Designing an antibody Fv against a pyridoxamine 5'-phosphate oxidase family protein

This site posed a problem of mixed chemistry. A helix carrying acidic, small and aromatic side chains lay between a strand surface and a proline-containing loop, so a binder had to cover nonpolar patches while accommodating nearby charges. The target was a pyridoxamine 5'-phosphate oxidase family protein from Puniceicoccales, possibly a single domain of it.

Target sequence: MSKLSEEVLTAVEKTIPMGVATADVQGRPNLVYVSLIKAIDSDTLVVGDCAFSKTKANLAENPVMSALVMNPDTKRAFQIKCRAEEVTEGERFESVAAWAQSLWPNVPLRAAYYLHVEEVFAGAERIA

Starting Fv: VH: QVQLQQPGSELVRPGASVKLSCKASGYYLVLEFIHWVKQRPGQGLEWIGNILLGDGKTNYNEKFKRKATLTVDTSSNTAYMELSSLTSEDSAVYFCTVIVGFYWGQGTSVTVSS VL: DVVMTQTPLSLPVSLGDQASISCRSSQSLLNLNGKTYLHWYLQKPGQSPKLLIYKVSNRASGVPDRFSGSGSGTDFTLKISRVEAEDLGVYFCSQSLNLPFTFGGGTKLEIK

Backbone model:
């Protein structure tokens, strides 16, 4: 079942850098821009960790991430709520590392996070 | 799992061009670079270049920049390599592969013969 | 270009022997992320290359544990603890740190 409609996928593609939020187990939020982020199918994003600090600490104890995107043509914004899976070795890591190297050739990738989409909101409305 | 399908052989005349295909199937293909590798009979492997299936970004080995043109059809997850101005030096098996070689096509044998 | 030099060019063995293949690179293959981008492949006659070891020492899925890789910087070794008939063929090393990616010249593992 696809969580990301074509309109939302377009917003993801056009929102670079993208604002992403994490929180610790006490609910203290962290918000950063990321540039190494991409939808890889209709249910999954991937984000590369080259220089995460507080984001990495939050994901280690609380593996959730929210991304905010906007379609610049329609002016519609979407919140994408994900569960994060950390990947640091093997085939799935190497795929993200090769992609990240193509964009940032001298910035090492430390981890890949596969973001499994759980919910999508347009304003207050849950749309997926 | 990624699978890469290549045609088995191509027979072409000197001076002509040939367009080789590499059809990818599997999960998460938008992240995949398709790499092209040349192997002449009894010889080692040469990296020609790669192309990102998701957006068509390319990198070329300078040795092949005037010989090979890489393209992609994102709707069919098919990468193409066009080899131009063919000579006997271009007779080889051409492989496509992904990631650091986790998956390989079966290779296309190109024979340039007058 | 990073030059990859393999030795020996030919390695005759008896089944059950240990085999050792050397690969040397003209520059360090260590990336800033602490990982080293040196890989090993086996190509059997008439077949595509098959990945055995990636990033020095990580076995690819389905590769038997008699294959092991080691090394650092510019000097790398592939070992086969007990050669079996299915292991015969040509072994290549490669680097994927610097463009263009480059391969060693190959080592043919063959029966004495």

Nothing was measured in a laboratory, and every structure and outcome here is a computed prediction. Binder residues carry H: or L: for the heavy or light chain, numbered sequentially along each, while unprefixed residues belong to the target. Each step was compared with the baseline, the best design up to that point.

The first step, H:I99T in CDR-H3, replaced an isoleucine that lay against Glu91 and Glu94. It was computed to be favorable and joined the baseline. The threonine rested on Ala98, although in later models it touched Glu94. A smaller, more polar side chain may have suited this acidic stretch of helix better than pure hydrocarbon.

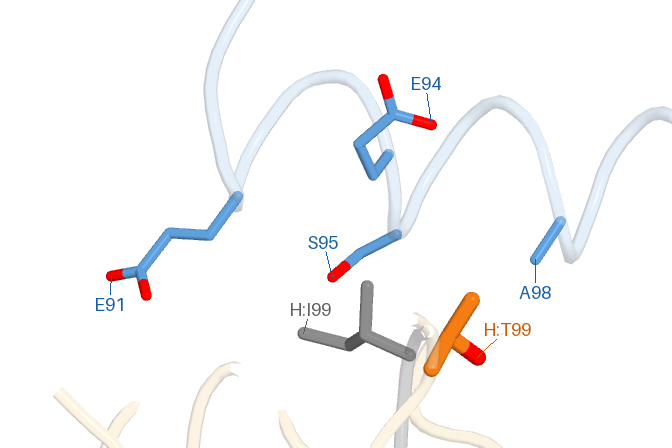
H:I99T is shown with Glu91, Glu94, Ser95 and Ala98, the old side chain in gray, the new one in orange and target residues in blue. Throughout, dashed lines are the polar contacts of just the one model drawn; the discussion ignores those that don't recur across predictions.

The second step paired H:L52M in CDR-H2 with L:N33T in CDR-L1. The leucine had grazed Trp99, and the asparagine had sat against Pro108. The pair was computed to be unfavorable and was dropped. H:Met52 made fuller contact with Trp99 and L:Thr33 stayed on Pro108, so the contacts did not explain the loss.

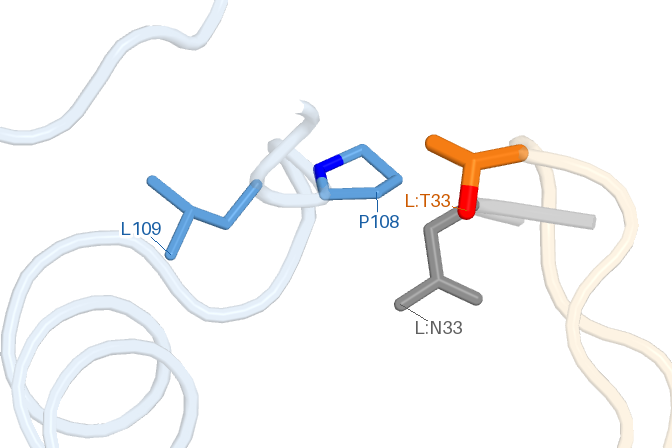
L:N33T is shown beside Pro108 and Leu109.

Next came H:Y28F in CDR-H1 with the framework replacement L:Y54R. H:Tyr28 had covered Ile40, Asp41, Thr44 and Tyr114, while L:Tyr54 had touched Gly90 and hydrogen-bonded to its backbone. The computed effect was strongly unfavorable, and the baseline stood. No binding arrangement was predicted with confidence. Removing one tyrosine's hydroxyl or exchanging the other's ring for a flexible cation could each have been responsible.

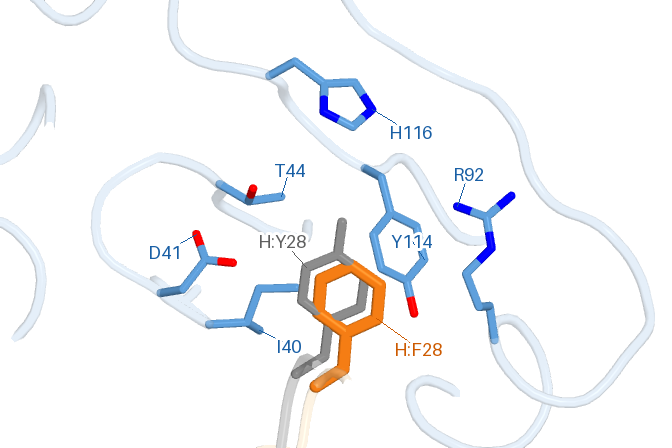
H:Y28F is shown with Ile40, Asp41, Thr44, Arg92, Tyr114 and His116.

The fourth step, H:Y103T in CDR-H3, replaced a tyrosine that leaned on Glu91 and hydrogen-bonded to it. Computed to be favorable, it was carried forward. The threonine scarcely reached Glu91, but L:Leu32 now met Asn106 and L:Tyr54 met Glu94. Removing the ring may have let the Fv settle differently, even though H:Leu31 lost Ser95 and H:Glu32 came close to the like-charged Glu91.

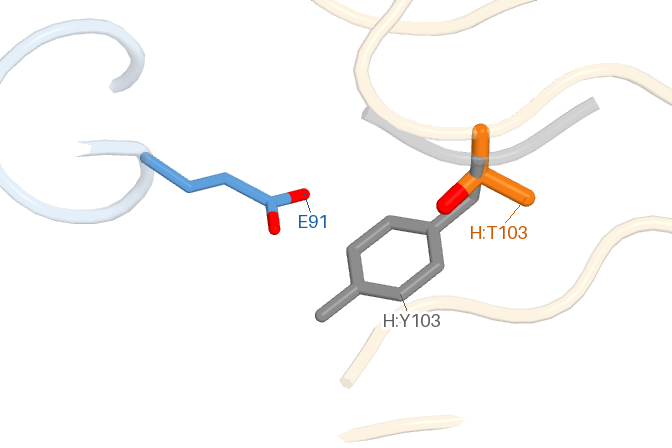
H:Y103T is shown next to Glu91.

The fifth step combined H:V30A and H:L31I in CDR-H1. The valine had contacted Lys38 and Ile40, and the leucine Ile40, Val46 and Trp99. Together they were computed to be favorable, and both entered the baseline. H:Ala30 kept Ile40, while H:Ile31 lay against Lys38, Ile40 and Trp99. H:Tyr28 gained Arg92, and L:Tyr54 lost its hydrogen bond to Gly90. The reshaped nonpolar pair perhaps fitted the strand surface better, though neither replacement was tested alone.

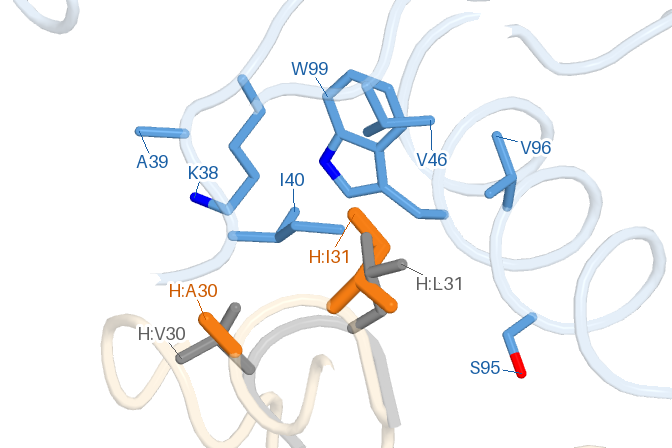
H:V30A and H:L31I are shown among Lys38, Ala39, Ile40, Val46, Ser95, Val96 and Trp99.

H:E32M in CDR-H1 was then tried with L:S96T in CDR-L3. The glutamate had hydrogen-bonded to Ser95 while sitting near Glu91, and the serine had just brushed Gln101. This step was computed to be unfavorable and was set aside. H:Met32 only skimmed Glu91 and Ser95, and L:Thr96 held no steady contact. The hydrogen bond may have been worth more than relief from charge repulsion, but the light-chain replacement could also have contributed.

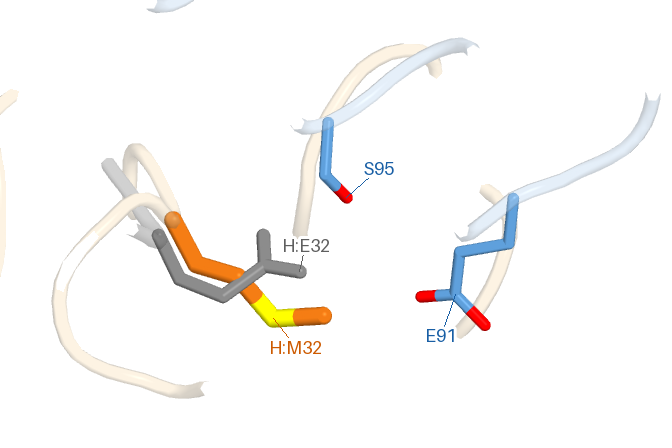
H:E32M is shown with Glu91 and Ser95.

The seventh step joined H:I34M in CDR-H1, where the isoleucine had no steady target contact, to L:L32G in CDR-L1, where the leucine had touched Asn106. The result was computed to be about neutral, leaving the baseline unchanged. Neither new residue engaged the target, which suggested that the leucine's contact with Asn106 contributed little.

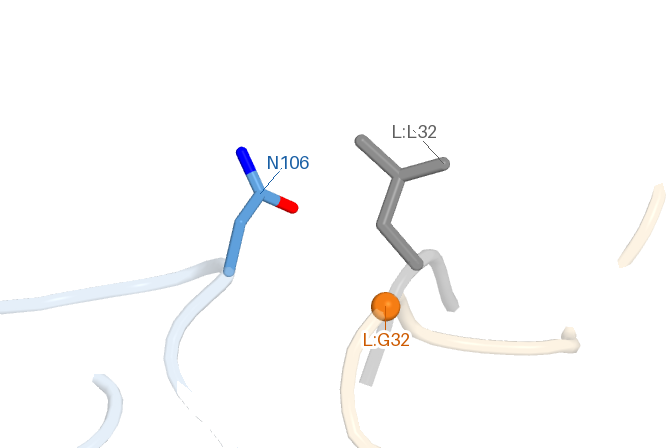
L:L32G is shown beside Asn106.

The eighth step made H:Y28V and L:L32S. The tyrosine had spanned Ile40, Asp41, Thr44, Arg92 and Tyr114, and the leucine had rested on Asn106. The combination was computed to be strongly unfavorable and was discarded. H:Val28 retained only Ile40, while L:Ser32 formed a hydrogen bond to Asn106. Since removing the leucine had seemed tolerable, the likelier cause was that valine could not cover the tyrosine's broad patch.

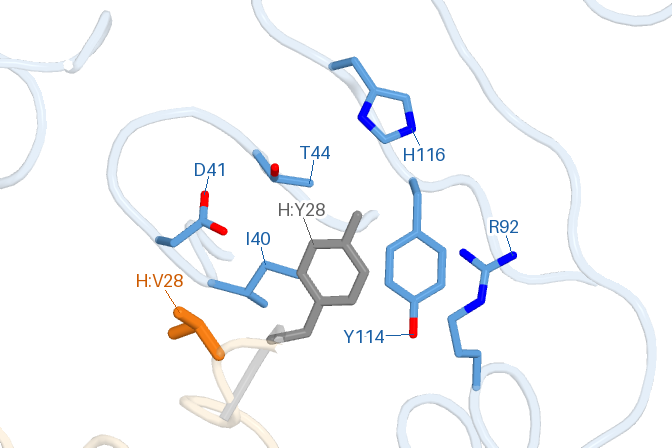
H:Y28V is shown with Ile40, Asp41, Thr44, Arg92, Tyr114 and His116.

H:Y28S and L:Y54G followed, replacing the tyrosine on that same patch and the one lying against Glu94. Their computed effect was strongly unfavorable, and neither was kept. H:Ser28 made only glancing contact with Ile40 and Tyr114, and L:Gly54 had no steady partner. H:Ala30 also lost Ile40, and H:Thr99 lost Glu94. Removing rings from both chains probably weakened the support at separate parts of the site.

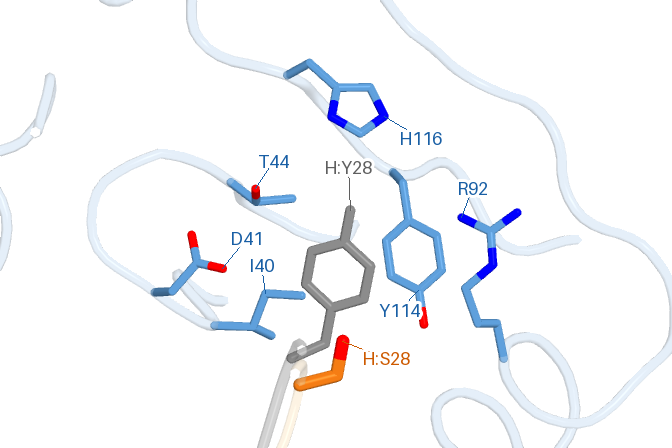
H:Y28S is shown against Ile40, Asp41, Thr44, Arg92, Tyr114 and His116.

The tenth step combined H:T103Y with L:L32G, replacing the threonine that grazed Glu91 and the leucine on Asn106. It was computed to be unfavorable, so the baseline held. The restored tyrosine again touched and hydrogen-bonded to Glu91, and the glycine made no steady contact. With L:L32G previously part of a neutral pair, the tyrosine was the likelier cause. As in the fourth step, a direct hydrogen bond did not guarantee a better predicted interface.

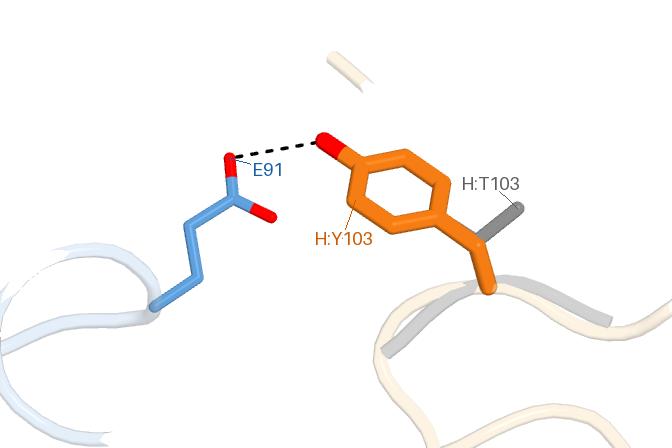
H:T103Y is shown next to Glu91.

H:F102K, made alone in CDR-H3, replaced a phenylalanine that lay across Glu91 and Glu94. This replacement was computed to be strongly unfavorable and was not retained. The model no longer placed the binder with confidence. Although lysine offered a charge complementary to the glutamates, the position may have needed a flat ring against their nonpolar stems.

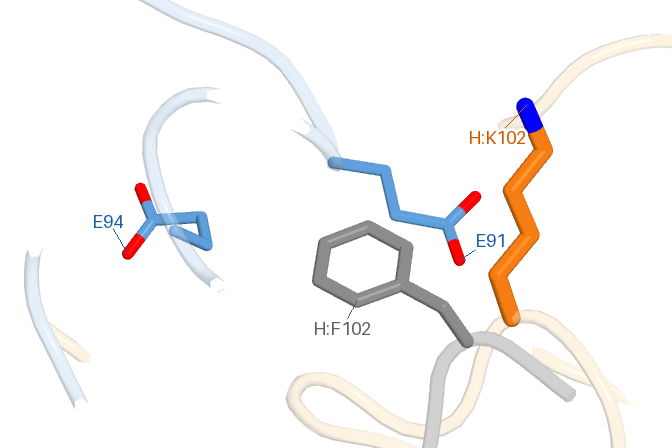
H:F102K is shown with Glu91 and Glu94.

The twelfth step, H:F102M, replaced the same ring over Glu91 and Glu94. It too was computed to be strongly unfavorable, and the phenylalanine stayed. Methionine kept Glu91 but lost Glu94, and new contacts by H:Ile31 and H:Leu52 did not compensate. Hydrophobicity alone was apparently insufficient, and both variants at this position pointed to the ring's breadth and rigidity.

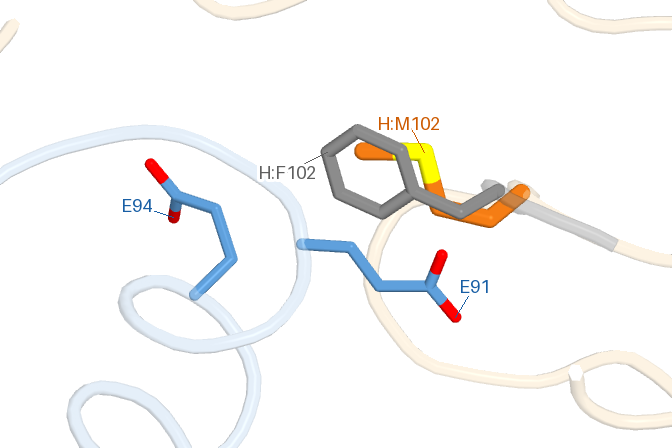
H:F102M is shown beside Glu91 and Glu94.

H:Y28S was then made by itself, removing the ring from Ile40, Asp41, Thr44, Arg92 and Tyr114. The computed outcome was unfavorable, and the baseline was kept. Serine again barely reached Ile40 and Tyr114, and H:Thr99 shifted from Glu94 to Ala98. This isolated a cost for shrinking H:Tyr28, probably through lost coverage. The larger loss in the ninth step suggested that L:Tyr54 mattered as well.

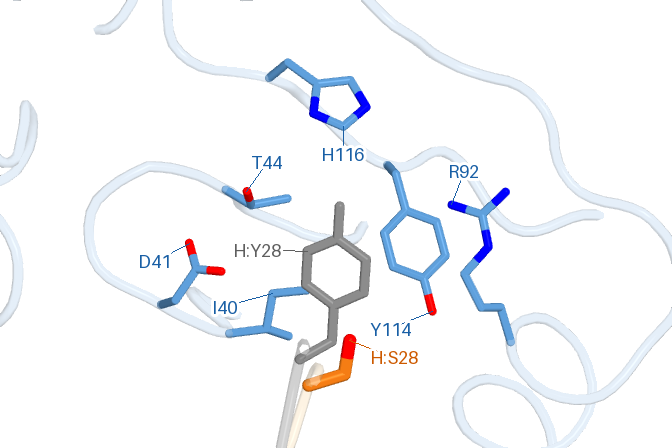
H:Y28S is shown with Ile40, Asp41, Thr44, Arg92, Tyr114 and His116.

The fourteenth step, H:L52K, replaced the CDR-H2 leucine that lightly touched Trp99. It was computed to be strongly unfavorable and was dropped. Lysine merely brushed Trp99 and Ser102, while H:Tyr28 lost Asp41 and H:Phe33 lost Ser102. A charge without an acidic partner may have disturbed the neighboring packing, although that would not account for the earlier loss with the pair containing methionine.

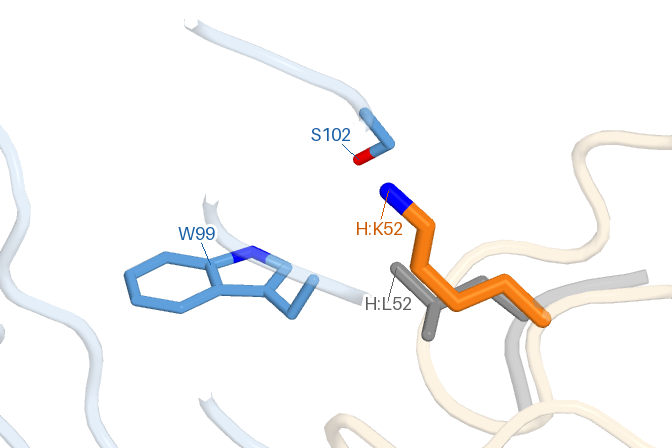
H:L52K is shown near Trp99 and Ser102.

The best design overall was the baseline left by the fifth step, carrying H:V30A, H:L31I, H:I99T and H:Y103T. Its predicted interface was confident and was computed to be far more favorable than that of the starting Fv.

Best design: VH: QVQLQQPGSELVRPGASVKLSCKASGYYLAIEFIHWVKQRPGQGLEWIGNILLGDGKTNYNEKFKRKATLTVDTSSNTAYMELSSLTSEDSAVYFCTVTVGFTWGQGTSVTVSS VL: DVVMTQTPLSLPVSLGDQASISCRSSQSLLNLNGKTYLHWYLQKPGQSPKLLIYKVSNRASGVPDRFSGSGSGTDFTLKISRVEAEDLGVYFCSQSLNLPFTFGGGTKLEIK

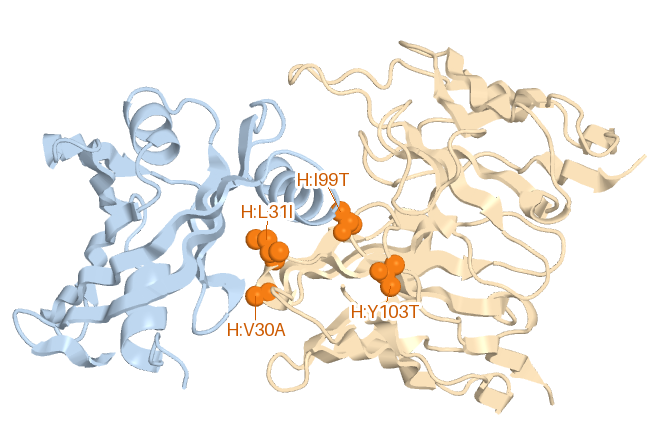
The whole final complex is shown with the target in pale blue, the binder in pale orange and side chains that differ from the start as orange spheres.

The predictions favored aromatic coverage of the site, with H:Tyr28 over the patch around Ile40 and Tyr114, H:Phe102 across Glu91 and Glu94, and probably L:Tyr54 against Glu94. Beside the acidic helix, they preferred small, polar threonines at H:99 and H:103. Near Ile40 and Trp99, they favored the compact nonpolar pairing of H:Ala30 and H:Ile31.

Polar contacts completed the modelled interface. H:Glu32 hydrogen-bonded to Ser95, L:Tyr37 to Gln101 and L:Asn31 to the Pro105 backbone, while L:Lys55 formed a salt bridge with Glu94, though none was tested in isolation. L:32 appeared tolerant of losing its side chain. The predictions argued against shrinking H:Tyr28, exchanging the H:Phe102 ring for a flexible side chain, placing lysine at H:52, or restoring tyrosine at H:103 for the sake of its hydrogen bond.